Biochemist: The target is an Fe-S cluster protein from Acidobacteriota.

Target sequence: MRSMYGDVILDHFRHPRNQGSLESPDIVHEDLNPLCGDRVRIEIAITDNGTVRAARFRGDLCMISQAASSLLTEMITGAALDDVADWPQEKLLAALQEEIRPSRLNCALLPLNVLKAGLRLFSASRS

Starting minibinder: SPYVRKIVIKAFKRFAKNNLGYIITESDFEYEEEEDALVISFRGKTWRFTLLILDGENYVDHEALQ

Predicted complex (target, then binder):
Amino acid sequence: MRSMYGDVILDHFRHPRNQGSLESPDIVHEDLNPLCGDRVRIEIAITDNGTVRAARFRGDLCMISQAASSLLTEMITGAALDDVADWPQEKLLAALQEEIRPSRLNCALLPLNVLKAGLRLFSASRS
Amino acid sequence: SPYVRKIVIKAFKRFAKNNLGYIITESDFEYEEEEDALVISFRGKTWRFTLLILDGENYVDHEALQ
Repeated sequence: MRSMYGDVILDHFRHPRNQGSLESPDIVHEDLNPLCGDRVRIEIAITDNGTVRAARFRGDLCMISQAASSLLTEMITGAALDDVADWPQEKLLAALQEEIRPSRLNCALLPLNVLKAGLRLFSASRS
Repeated sequence: SPYVRKIVIKAFKRFAKNNLGYIITESDFEYEEEEDALVISFRGKTWRFTLLILDGENYVDHEALQ
């Protein structure tokens, strides 16, 4: 048996939430993990009050990156952008509910890094 | 096994197209067989692509090796 992951990772890998695209996103960012070539695109729609109305992700991702993207998009829906921008990496890692090998930490954090970069660019573009 | 090889190569071709930007054939990469995986080398990078059978369904995971 080569699967060593628990129920949360397996569930979100097999049944990803928020996989797809938004019709009219306010924030779009895509980047890749240069070590393995995984790419994730994250799209966000925001409310007038600065909260996440909807989030989507897409990409051809390894098991951990897909599960992390699914969890992250769930977690940020309804949250304030300012709060999400300051989320520590540990918030996403804890949500996976098991220890991630050091060699796979970049997989787990790829979606959060893409999201935060997208938020930074969005903030900079509002001049 | 031929079953693992067929499924994993299909997944690698999709990965190469979607993530790396290459439409490839089997002559474009090399691989070593493991029991439930292929260790694939392509353009200076190496991955392990592993077949997982979960509740009778096939899934392919991958991990960069070098």

Structural biologist: All structures and binding changes here are computed predictions, unconfirmed by measurement.

Biochemist: Is the binder mutant Arg14Leu better, worse, or the same as the starting design?

Structural biologist: Worse, by prediction. Arg14, on the binder's helix, forms a salt bridge with target Asp60, while leucine makes no lasting contact. Binder Asn18 now rests against Asp60, which apparently cannot replace the charge pair.

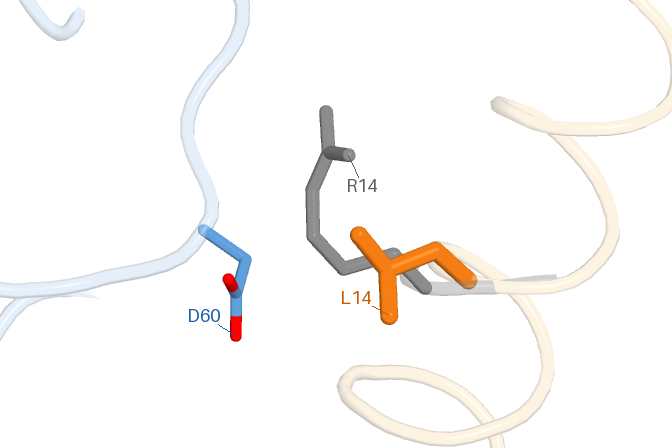
Binder Arg14Leu near target Asp60, with the old side chain gray, the new one orange and target residues blue. Each close-up shows one of several predicted models, with close polar atoms joined by dashes; the text goes by what most predictions agree on, which may be fewer bonds.

Biochemist: How does Asn19Gly/Glu63Gln affect the thermodynamic favourability of binding?

Structural biologist: It is predicted to go down. Binder position 19 loses its hydrogen bond to target Asp60's backbone. On strand 4, Gln63 still touches target Arg104 but lacks glutamate's salt bridges to Arg101 and Arg104. Either loss could matter.

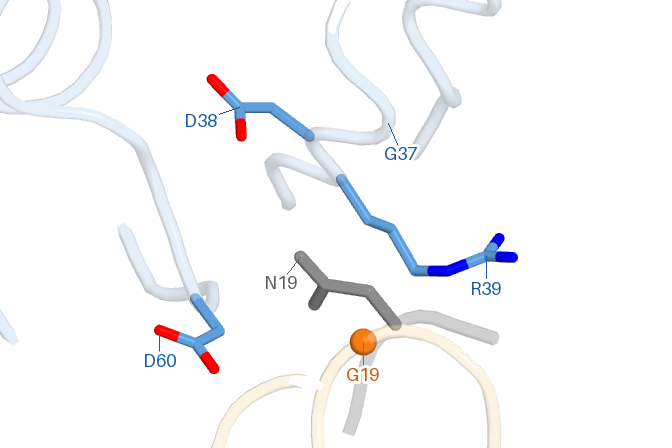
Asn19Gly beside target Gly37, Asp38, Arg39 and Asp60.

Biochemist: Will the target be bound less tightly after Asp36Ser/Asp55Leu?

Structural biologist: Yes, less tightly in the model. Both are binder loop positions, and 36 has no stable contact either way. Leu55 still leans on target Arg14 but loses aspartate's salt bridge, the likelier cause, though the substitutions aren't separated.

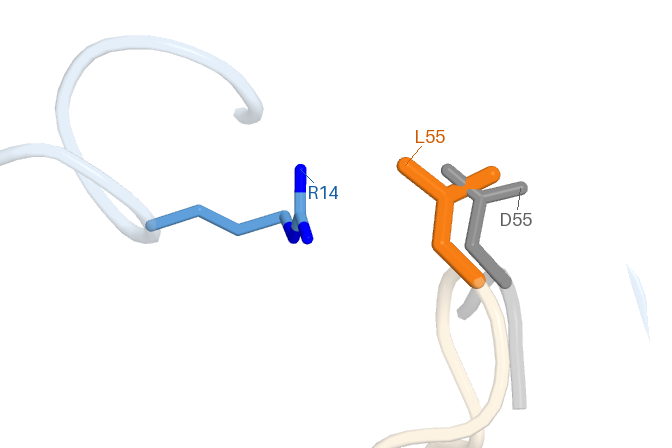
Asp55Leu beside target Arg14.

Biochemist: Should I worry about His62Val?

Structural biologist: Yes, binding is predicted to worsen greatly. Binder His62, on strand 4, hydrogen-bonds to target Asp38, nestles against Leu61 and Cys62, and bonds through its backbone to Arg104. The mutant cannot be placed reliably, perhaps because valine is short and nonpolar.

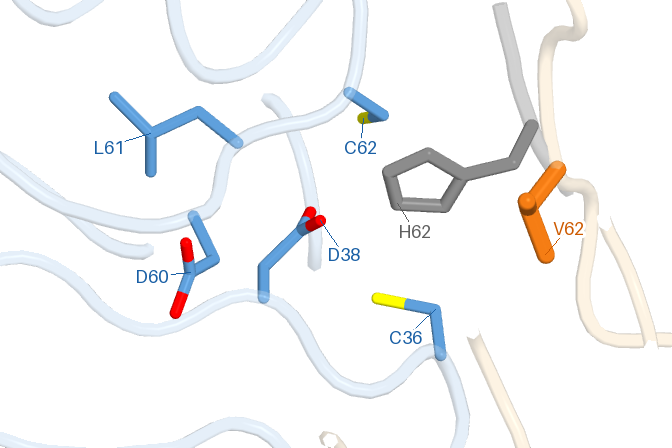
His62Val among target Cys36, Asp38, Asp60, Leu61 and Cys62.

Biochemist: How does Asn19Gln/Leu52Phe compare with the current lead?

Structural biologist: It is predicted to bind worse, so the starting design stays. Binder Gln19 hydrogen-bonds to the target backbone at Arg39 as well as Asp60, and Phe52, on strand 3, touches target Arg2 as well as Met63. These added contacts don't explain the decline.

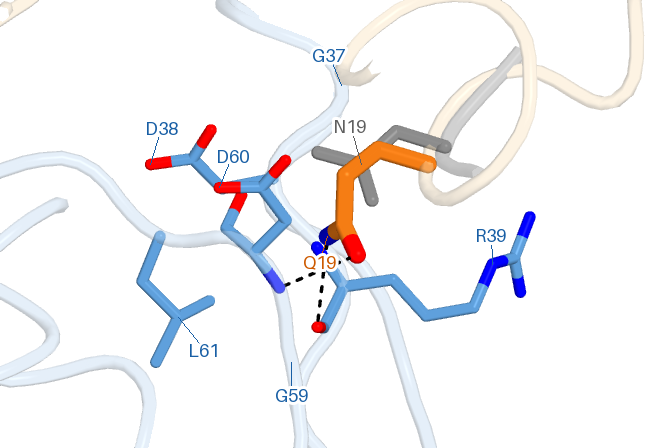
Asn19Gln near target Asp38, Arg39 and Asp60.

Biochemist: What does Phe15Asn do to the favourability of binding?

Structural biologist: It goes up in the prediction, making this the current lead. Phe15, on the binder's helix, lies against target Gly37. Asparagine instead hydrogen-bonds to Asp38, and binder Asn19 gains a bond to target Arg39's backbone. A small hydrogen-bond donor seems to suit this acidic patch.

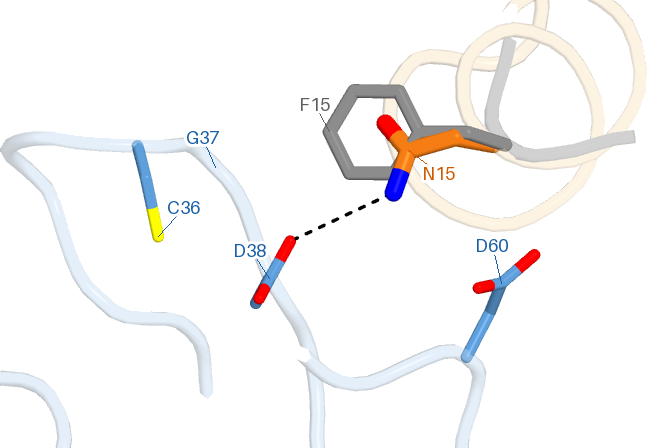
Phe15Asn near target Cys36, Gly37, Asp38 and Asp60.

Biochemist: With Asn15 carried forward, does Asn19Asp loosen binding?

Structural biologist: Yes, predicted binding is far weaker, with no dependable bound structure. In the current lead, binder Asn19 hydrogen-bonds to target Asp38 and the backbones of Arg39 and Asp60. Aspartate lacks the amide donor, and nearby acids probably repel it.

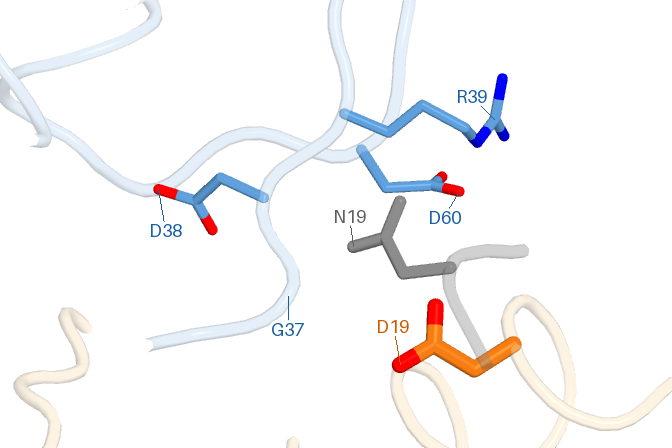
Asn19Asp beside target Gly37, Asp38, Arg39 and Asp60.

Biochemist: Is Asp61Thr/His62Val cause for concern?

Structural biologist: Yes, binding is expected to fall sharply, and the binder's placement is uncertain. Binder Asp61 normally hydrogen-bonds to target Met63's backbone and forms a salt bridge with Arg104. Since His62Val alone is already very damaging in the starting design, threonine's share is unknown.

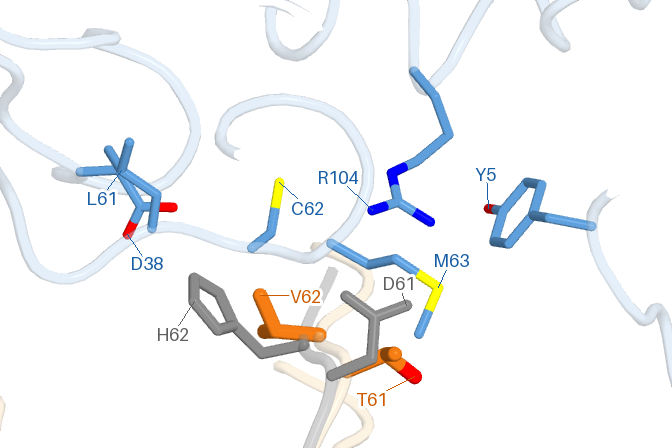
Asp61Thr/His62Val laid onto the earlier design's pose, near target Tyr5, Asp38, Cys62, Met63 and Arg104.

Biochemist: Is Arg14Tyr better, worse, or the same as the current lead?

Structural biologist: Far worse, as modelled. Tyrosine touches target Asp60 but cannot form the salt bridge. Binder Asn18 also loses its hydrogen bond to Asp60, and Asn19 its bond to target Arg39's backbone. Together with the leucine mutant, this suggests the positive charge matters.

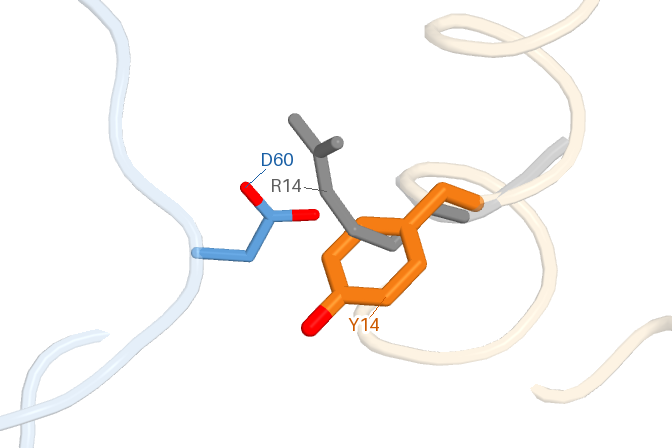
Arg14Tyr beside target Asp60.

Biochemist: How is the favourability of binding affected by Asn18Asp?

Structural biologist: It drops steeply in the prediction, and no trustworthy complex emerges. Asn18, on the binder's helix, hydrogen-bonds to target Asp60. Aspartate has nearly the same shape, so facing one negative charge with another is the probable problem.

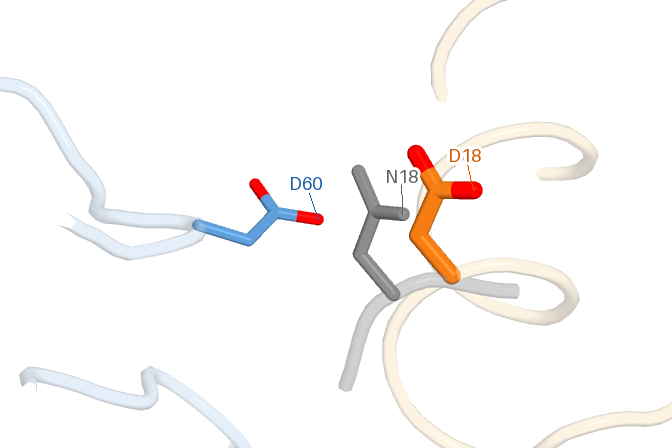
Asn18Asp beside target Asp60.

Biochemist: Will the target be held less tightly after Leu54Arg?

Structural biologist: No, more tightly by prediction, and this becomes the current lead. On binder strand 3, leucine touches target Arg14. Arginine instead lies along target Met4 and Leu10, hydrogen-bonds to Tyr5's backbone and forms a salt bridge with Asp7, plausibly using both its greasy stem and charged tip. Other contacts shift too: binder Leu52 gains target Met4 and Tyr5, binder Glu57 replaces Asp55 as target Arg14's salt-bridge partner, and binder Glu63 loses its bridge to Arg104.

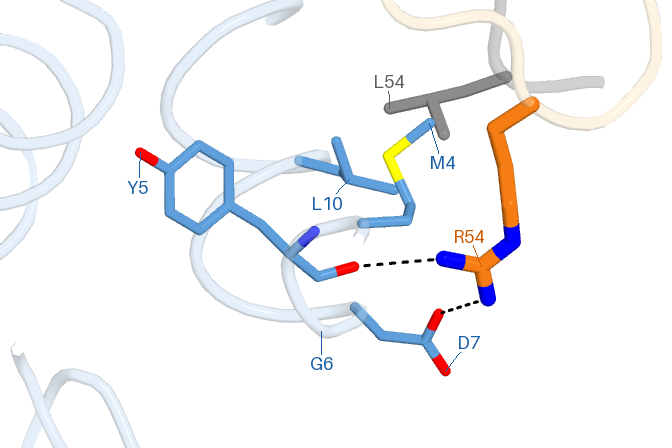
Leu54Arg, with the old binder laid onto the new pose, near target Met4, Tyr5, Asp7 and Leu10.

Biochemist: Should I be worried about Asn15Phe, now that Arg54 is in place?

Structural biologist: Yes, binding is predicted to be much worse. The restored phenylalanine only grazes target Cys36, Gly37 and Asp38, and binder positions 15 and 19 both lose hydrogen bonds to Asp38. That supports a polar side chain here.

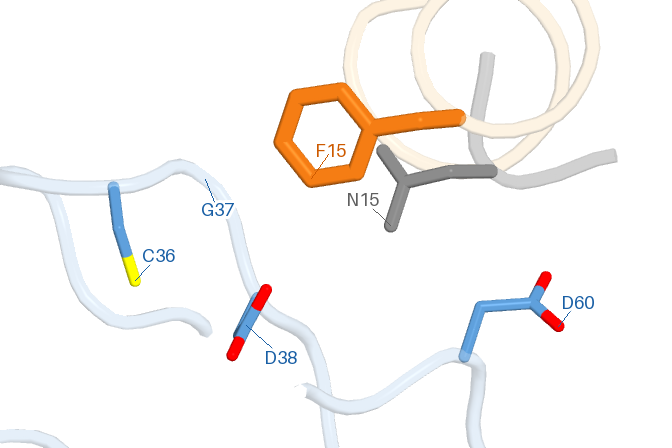
Asn15Phe near target Cys36, Gly37, Asp38 and Asp60.

Biochemist: Where does His62Trp stand against the current lead?

Structural biologist: Far below it in predicted binding. Tryptophan keeps histidine's hydrogen bonds to target Asp38 and Arg104 and adds contact with Asp60 and Leu61, so the contacts don't account for this. Its bulk may be hard to accommodate.

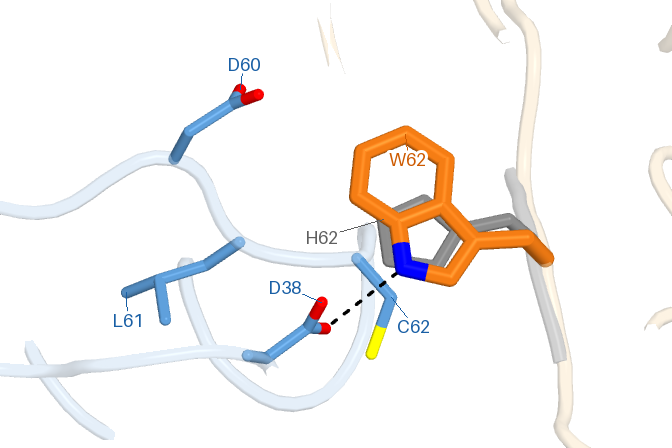
His62Trp among target Asp38, Asp60, Leu61 and Cys62.

Biochemist: Does binding become more or less favourable with Glu57Gln/Glu63Leu?

Structural biologist: Much less, by prediction, with no convincing bound arrangement. These strand 4 glutamates form salt bridges with target Arg14 and Arg101, respectively. Neutral replacements presumably forfeit that attraction, though neither can be blamed individually.

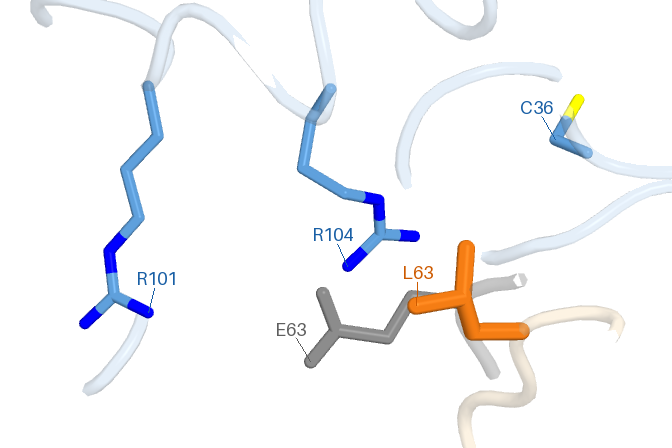
Glu63Leu near target Cys36, Arg101 and Arg104.

Biochemist: Is the target bound less tightly after Lys45Val/Phe49Trp?

Structural biologist: No, more tightly in the model, so both strand 3 substitutions join the current lead. Binder Lys45 brushes target Pro34 and Leu35, while valine brushes Leu35 and Cys36. Position 49 has no persistent target contact either way. Binder Asn15 gains hydrogen bonds to target Asp60, so the benefit may be indirect, and neither substitution can take sole credit.

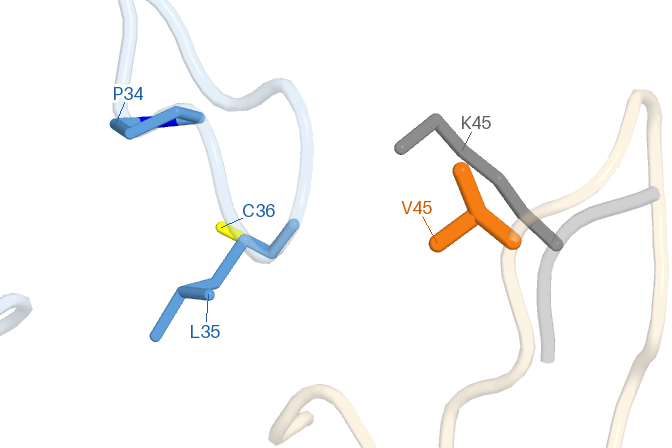
Lys45Val near target Pro34, Leu35 and Cys36.

Biochemist: Need I worry about Asn58Ser?

Structural biologist: No, it seems to leave predicted binding about the same, and the current lead keeps Asn58. This strand 4 position hydrogen-bonds to target Arg14 through its backbone, as serine also does, which probably explains the tolerance.

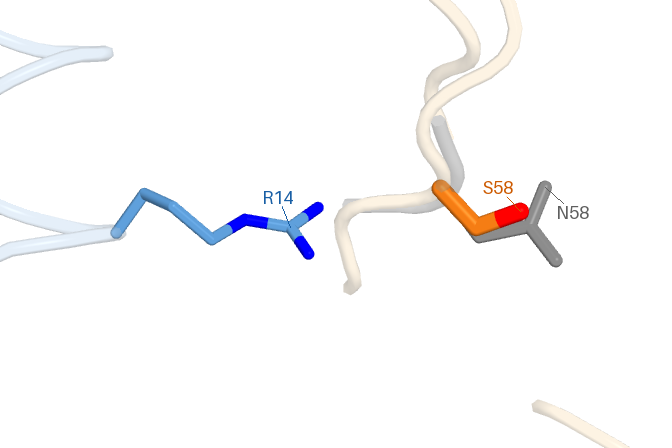
Asn58Ser beside target Arg14.

Biochemist: Which design is best overall?

Structural biologist: The one carrying Phe15Asn/Lys45Val/Phe49Trp/Leu54Arg. It is predicted to bind far better than the start, with a confidently modelled interface.

Final sequence: SPYVRKIVIKAFKRNAKNNLGYIITESDFEYEEEEDALVISFRGVTWRWTLLIRDGENYVDHEALQ

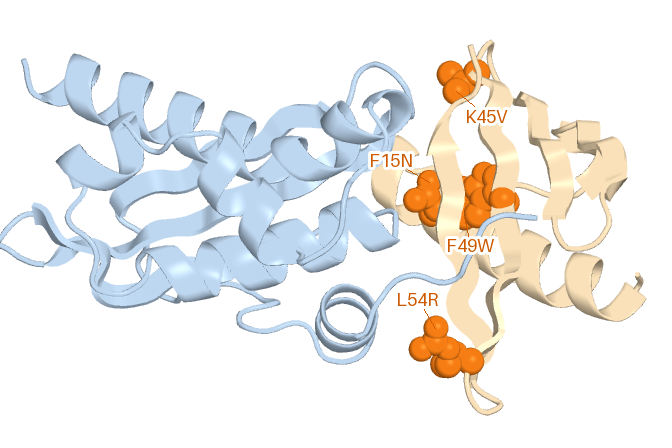
The final complex, with the target pale blue, the binder pale orange and side chains that differ from the start as orange spheres.

Biochemist: What does this target want from a binder?

Structural biologist: The predictions favour positive charge and hydrogen-bond donors facing target Asp38 and Asp60, supplied by binder Arg14, Asn15, Asn18, Asn19 and His62. They favour a long, positive side chain at binder position 54 reaching target Asp7, and acids at 57, 61 and 63 facing target Arg14, Arg101 and Arg104, although those acids are only changed in double mutants. Binder Trp47, Leu52 and Tyr59 provide modelled nonpolar contact around target Cys36, Tyr5 and Phe13, respectively.

The predictions argue against acids at binder positions 18 and 19, phenylalanine at 15, uncharged replacements at 14, and valine or tryptophan at 62. Matching charges and hydrogen bonds appears to matter more than simply adding contact.